Scientist: The target is the bacterial UPF0235 protein NCTC10738_00227, or possibly one domain of it.

Target sequence: MKAVSWEQQDLLLNLYIQPKASRDQLVGLHGEEFKVAITAPPVDGKANAHLTKYLSKAFKVPKGQIAIVKGELGRHKQVRIEAPKILPAEIEALL

Starting minibinder, 88 residues: SPRVEIIKQLLREKLGIIEAVYLEKVGELKKEGHKKELKEAFEEIRRTFEGAIEHKAHRLTEADVQDIFEYHLEWLLPVYNELKRAEQ

Modelled complex:
Amino acid sequence: MKAVSWEQQDLLLNLYIQPKASRDQLVGLHGEEFKVAITAPPVDGKANAHLTKYLSKAFKVPKGQIAIVKGELGRHKQVRIEAPKILPAEIEALL
Amino acid sequence: SPRVEIIKQLLREKLGIIEAVYLEKVGELKKEGHKKELKEAFEEIRRTFEGAIEHKAHRLTEADVQDIFEYHLEWLLPVYNELKRAEQ
Repeated sequence: MKAVSWEQQDLLLNLYIQPKASRDQLVGLHGEEFKVAITAPPVDGKANAHLTKYLSKAFKVPKGQIAIVKGELGRHKQVRIEAPKILPAEIEALL
Repeated sequence: SPRVEIIKQLLREKLGIIEAVYLEKVGELKKEGHKKELKEAFEEIRRTFEGAIEHKAHRLTEADVQDIFEYHLEWLLPVYNELKRAEQ
């Protein structure tokens, strides 16, 4: 299973989420997943909203082009980013 | 469906384990403000689990329930640890 892969023009990310971190960070591979640290807690949708906002900035895409397609309530999440044109270096290196 | 009821029961069981941990840890805190902070963290977890039981169980697997459980427990414990350290 790949941490990062293309499905047509969409990017699929298999993420391992570290909540309540000291800063937001695209950390790197963690097993078969890509580790993302976020400052938000895991509850009440805060982690997901924060993750979406962070990825929107990192990939320079509108939030509406980002969906958590699996793992909404857990730390193992699958995220789809529609047609990103810019990839952070940490992600591009894995493709 | 029988599968969904199994998932709901698993969520209830995992929430019960987290509640038991919360009750033990809150009893170890001395300051009322710290007790209140840990209670608020647990109540957010309870609301998340109750929402999952009511609205999400049909989309969850047993592996998802385990993931949800570990994710929230591994947040609650560091919250307690920071509060306890602040009392020393």

What is the site like?

Colleague: It is mostly loops, around the target's Pro19 and Lys20, Pro41 to Asp44, and Glu72 to Arg75. The binder faces them with helices 2 and 3. The structures and outcomes here are computed predictions, plausible but untested by experiment.

Scientist: Taking the best design so far as the parent sequence, what does I45V do?

Colleague: The modelled interface is essentially unchanged. Isoleucine and the smaller valine both just graze target Val43 from helix 2.

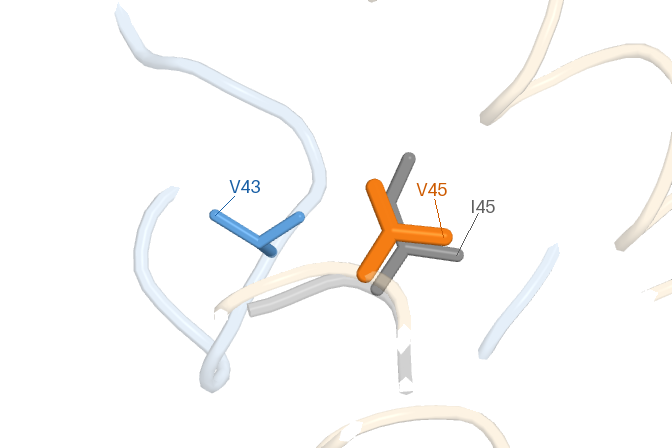
I45V beside target Val43, with the old side chain gray, the new one orange and target residues blue. Only one of the repeated predictions is pictured each time, with dashes for its possible hydrogen bonds; some don't hold up in repeat predictions, and the text doesn't count them.

Scientist: What about E74D, in helix 3?

Colleague: The modelled interface improves, and this mutant becomes the parent sequence. Aspartate keeps glutamate's packing and salt bridge with target Arg75, while binder Val79 gains contact with target Lys20. Perhaps the shorter acid lets the helix settle closer.

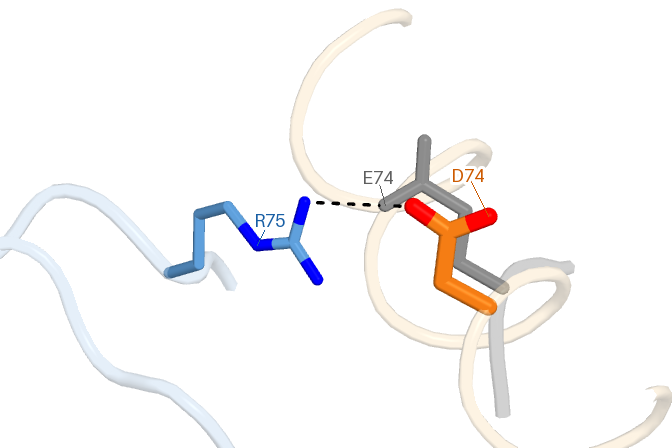
E74D with target Arg75.

Scientist: And P78I, a turn further along?

Colleague: It makes little difference. Proline has no stable contact with the target here, and isoleucine only brushes its Lys20.

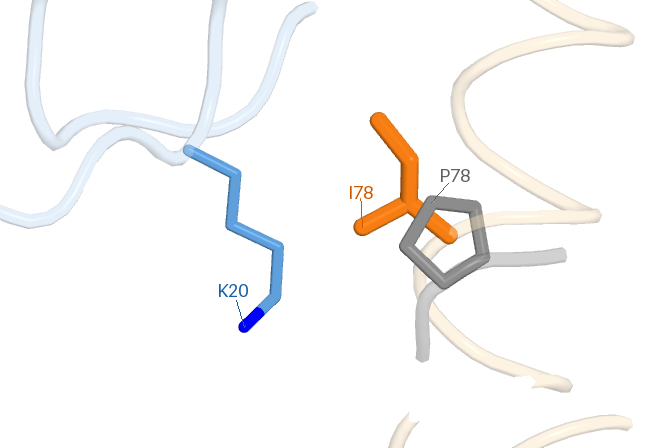
P78I with target Lys20.

Scientist: How does Y71L fare?

Colleague: The modelled interface deteriorates sharply. From helix 3, tyrosine spans the target's Ile17, Pro19, Pro42, Leu73, Gly74 and Arg75. With leucine the binder cannot be placed reliably, which suggests that bridging these segments takes the broad ring.

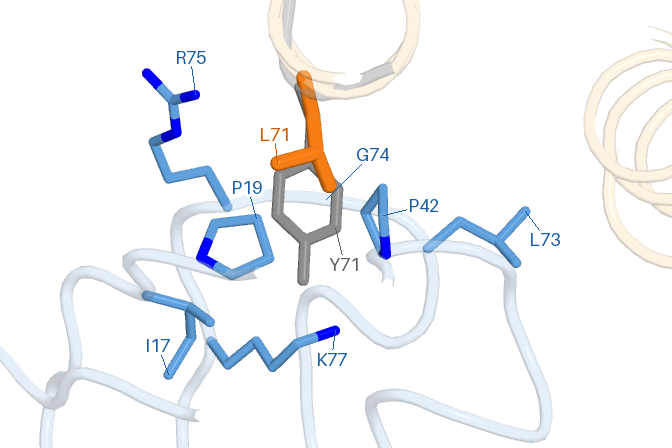
Y71L among target residues including Ile17, Pro19, Pro42 and Arg75.

Scientist: What happens with E44G, in helix 2?

Colleague: The modelled interface improves greatly, and the change is kept. Glutamate rests against target Val43, which glycine hardly reaches. However, binder Arg47 now forms a salt bridge with target Asp44, and binder Trp75 and Pro78 meet target Pro19 and Lys20, respectively. Removing a negative charge near that aspartate may free the arginine to pair with it.

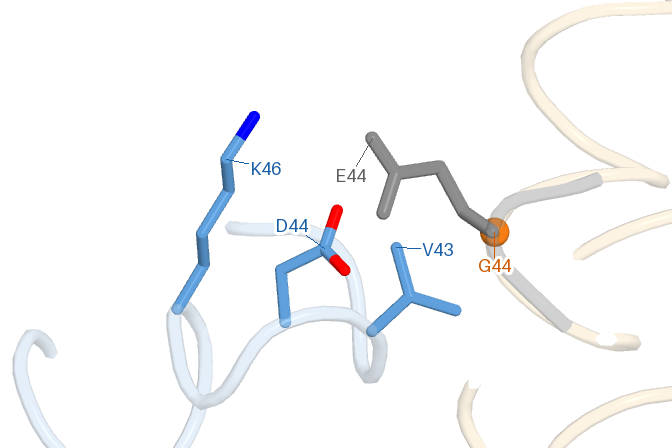
E44G with target Val43, Asp44 and Lys46.

Scientist: And T48V, on the same helix?

Colleague: The modelled interface holds level. Threonine skims target Val43, Asp44 and Leu73. Valine sits more firmly against Val43, but binder Tyr71 loses target Leu73, possibly cancelling the gain.

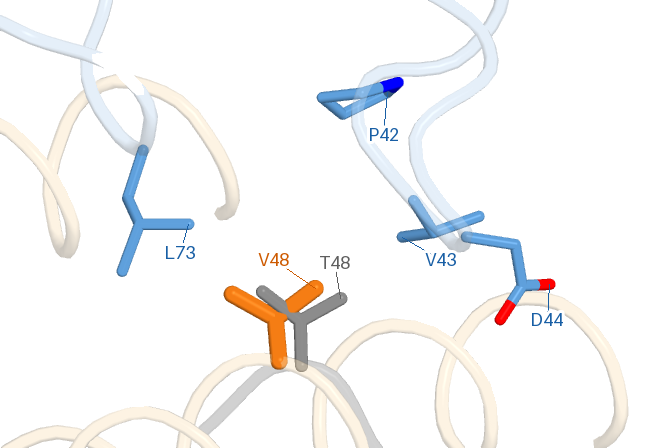
T48V with target Pro42, Val43, Asp44 and Leu73.

Scientist: What does W75Y do in helix 3?

Colleague: Here the modelled interface deteriorates. Tyrosine retains tryptophan's contacts with target Lys20, Pro41, Pro42 and Val43 but misses Pro19, and binder Pro78 parts from target Lys20. The smaller ring seems to cover too little in this setting.

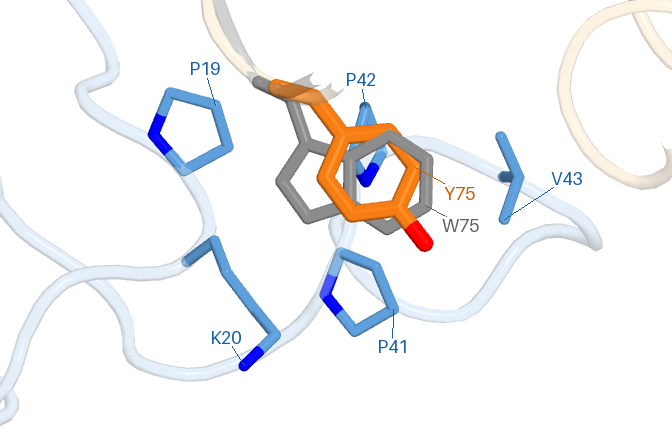
W75Y with target Pro19, Lys20, Pro41, Pro42 and Val43.

Scientist: How about G44I+D67W+H72F?

Colleague: The modelled interface deteriorates severely, leaving no trustworthy placement. In the parent sequence, Gly44 grazes target Val43, Asp67 hydrogen-bonds to the backbone of target Arg75 and His76, and His72 lies against target Pro42. Tryptophan cannot accept those hydrogen bonds, a plausible cost, but the three changes cannot be separated.

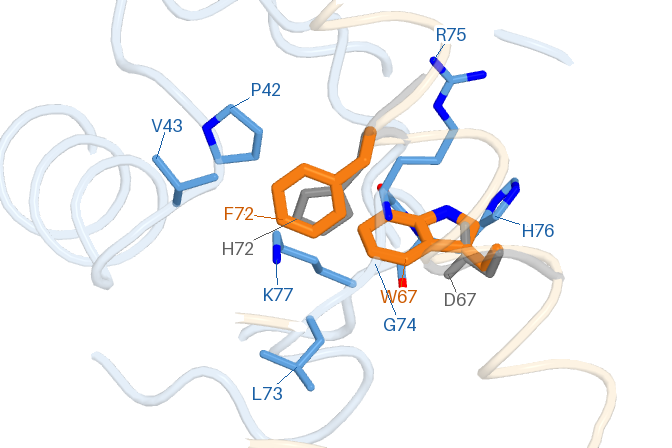
D67W+H72F, with the mutant laid onto the parent's pose, near target Pro42, Val43 and Leu73 to Lys77.

Scientist: What does P78I do now that the parent sequence carries Asp74 and Gly44?

Colleague: The result is about even. Both proline and isoleucine lean on target Lys20, while binder Trp75 loses target Pro19.

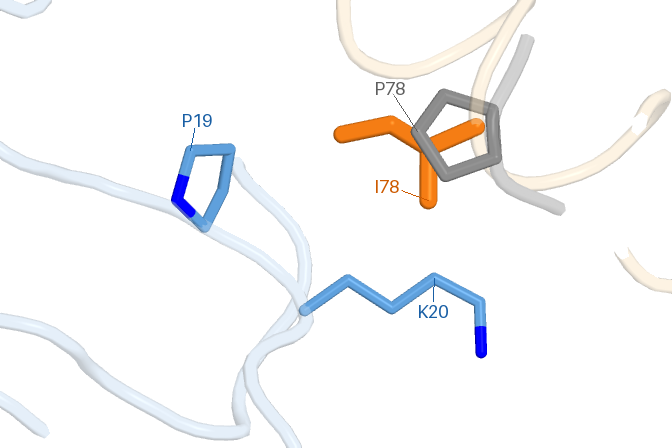
P78I with target Pro19 and Lys20.

Scientist: And R47E, in helix 2?

Colleague: That makes the modelled interface deteriorate. Arginine's salt bridge with target Asp44 disappears, and glutamate finds no lasting partner, consistent with this acidic spot preferring a positive neighbour.

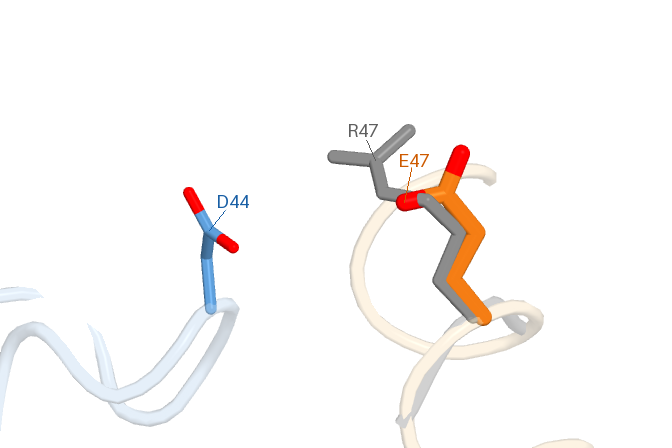
R47E with target Asp44.

Scientist: What comes of I45V+W75Y+P78I?

Colleague: The modelled interface improves, and all three enter the parent sequence. Val45 still grazes target Val43, Tyr75 keeps tryptophan's partners except target Pro19, and Ile78 replaces proline against target Lys20. Binder Asp74 loses its packing against target Arg75. Singly, these changes are neutral or harmful, and the contacts do not explain their joint benefit.

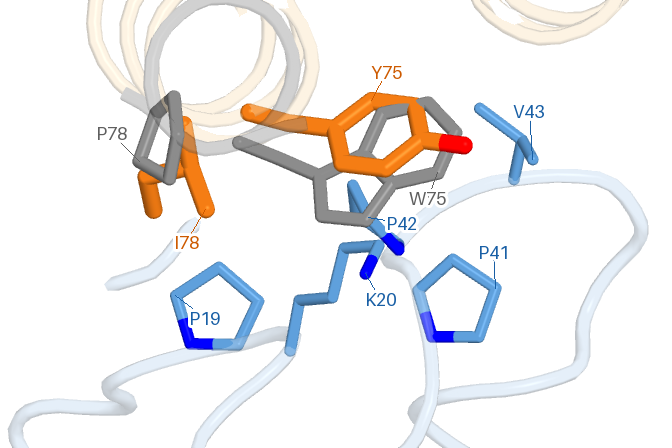
W75Y+P78I with target Pro19, Lys20, Pro41, Pro42 and Val43.

Scientist: How does T48I compare?

Colleague: There is no appreciable shift. Isoleucine trades threonine's glancing contacts for packing against target Val43. As with valine, a more hydrophobic side chain brings no clear advantage.

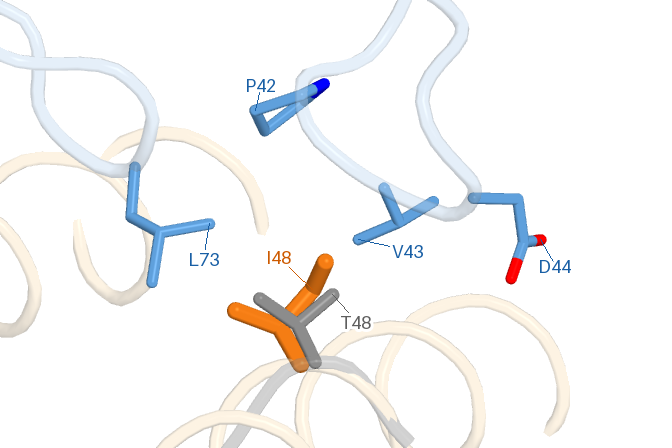
T48I with target Pro42, Val43, Asp44 and Leu73.

Scientist: What about R47I+Y71L+E82D?

Colleague: The modelled interface deteriorates greatly. Binder Ile47 cannot keep the salt bridge to target Asp44, Leu71 misses tyrosine's contacts with target Ile17 and Leu73, and Asp82 in helix 3 loses glutamate's bridge to target Lys20. Binder Val79 leaves that lysine too. The single mutants suggest that positions 47 and 71 contribute, though their shares are unknown.

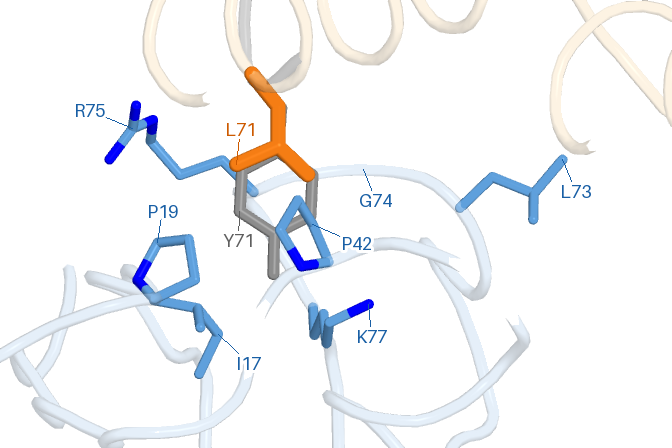
Y71L among target residues including Ile17, Pro19, Pro42 and Leu73.

Scientist: And I68S, in helix 3?

Colleague: The modelled interface stays much the same. Serine keeps isoleucine's contact with target Leu73 and hydrogen-bonds to its backbone. Binder Leu60 also reaches that leucine, and binder His72 bonds to the backbone of target Pro42. These gains may merely offset the lost hydrophobic bulk.

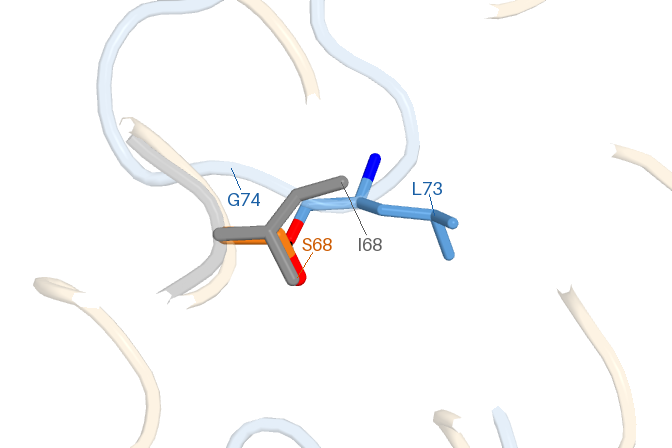
I68S with target Leu73 and Gly74.

Scientist: What is the effect of I78Y?

Colleague: The modelled interface deteriorates. Tyrosine still lies against target Lys20 and adds a hydrogen bond to its backbone, but binder Val79 and Glu82 both lose that lysine. The larger ring may crowd them out.

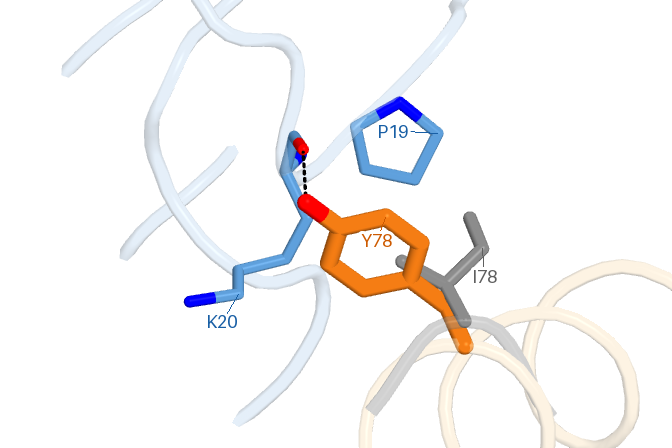
I78Y with target Pro19 and Lys20.

Scientist: How does Q9E+G44E+I78G turn out?

Colleague: It brings a large deterioration of the modelled interface. Position 9, in helix 1, has no persistent target contact either way. Binder Glu44 meets target Val43 and forms a salt bridge with target Lys46, but Gly78 gives up target Lys20. Binder Tyr71, His72 and Val79 also lose target Ile17, Pro42 and Lys20, respectively. Both the restored acid and the missing isoleucine could contribute.

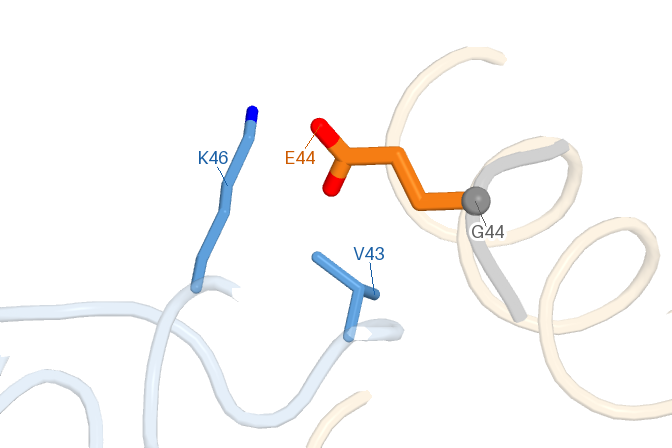
G44E with target Val43 and Lys46.

Scientist: What about E82L?

Colleague: The modelled interface is comparable to the parent's. Leucine drops the salt bridge to target Lys20, and binder Val79 loses its contact there, so both appear dispensable.

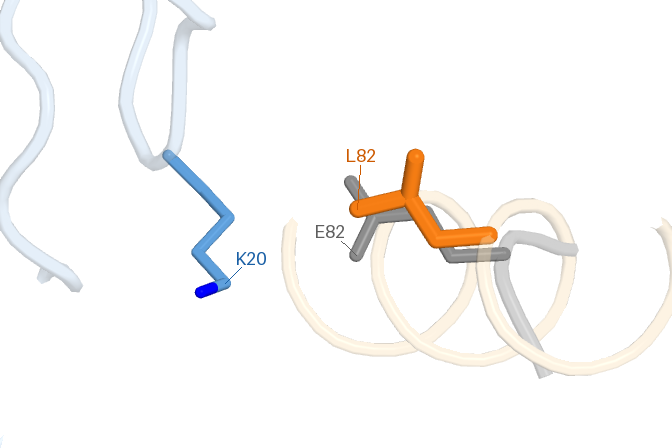
E82L with target Lys20.

Scientist: And E82K?

Colleague: This too leaves the modelled interface about level. A hydrogen bond to the backbone of target Lys20 replaces the salt bridge, suggesting that charge matters little here.

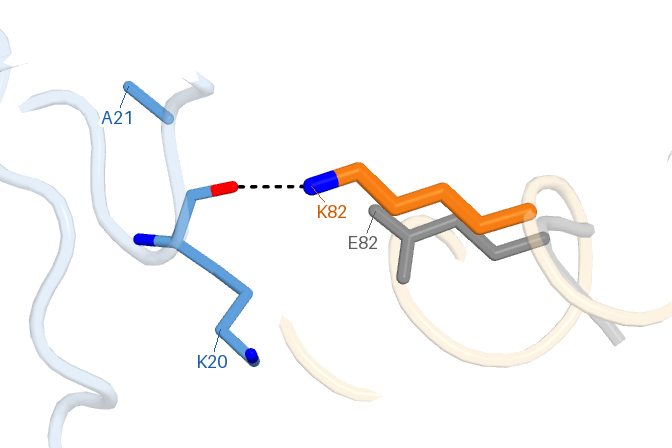
E82K with target Lys20 and Ala21.

Scientist: Which design is best overall?

Colleague: The one carrying E44G+I45V+E74D+W75Y+P78I. Its interface is confidently predicted and greatly improved over the start.

Its sequence: SPRVEIIKQLLREKLGIIEAVYLEKVGELKKEGHKKELKEAFEGVRRTFEGAIEHKAHRLTEADVQDIFEYHLDYLLIVYNELKRAEQ

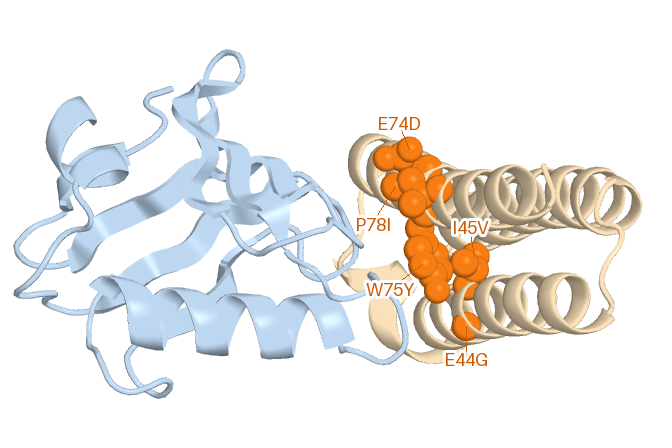
The whole final complex, with the target pale blue, the binder pale orange and side chains that differ from the start as orange spheres.

Scientist: So what does this target want from a binder?

Colleague: The predictions favor an aromatic core on helix 3, with binder Tyr71 spanning the loops and Tyr75 covering target Lys20 and Pro41 to Val43. Tyrosine at 75 comes out ahead of tryptophan only in the mutant that also has Val45 and Ile78. Beside this core, binder Asp67 holds the target backbone, while Ile68 and His72 rest on target Leu73 and Pro42.

Around it, they favor complementary charges: binder Arg47 opposite target Asp44, and the short Asp74 opposite target Arg75. Binder Lys56 and Arg59 pair with target Glu72, though no mutant probes them. Glycine is preferred at binder position 44, whereas 48, 68 and 82 tolerate the changes tried.

The predictions argue against leucine at 71, glutamate at 44 or 47, and tyrosine at 78. An added hydrogen bond or salt bridge is no guarantee of a better modelled interface, particularly when neighbouring contacts are lost.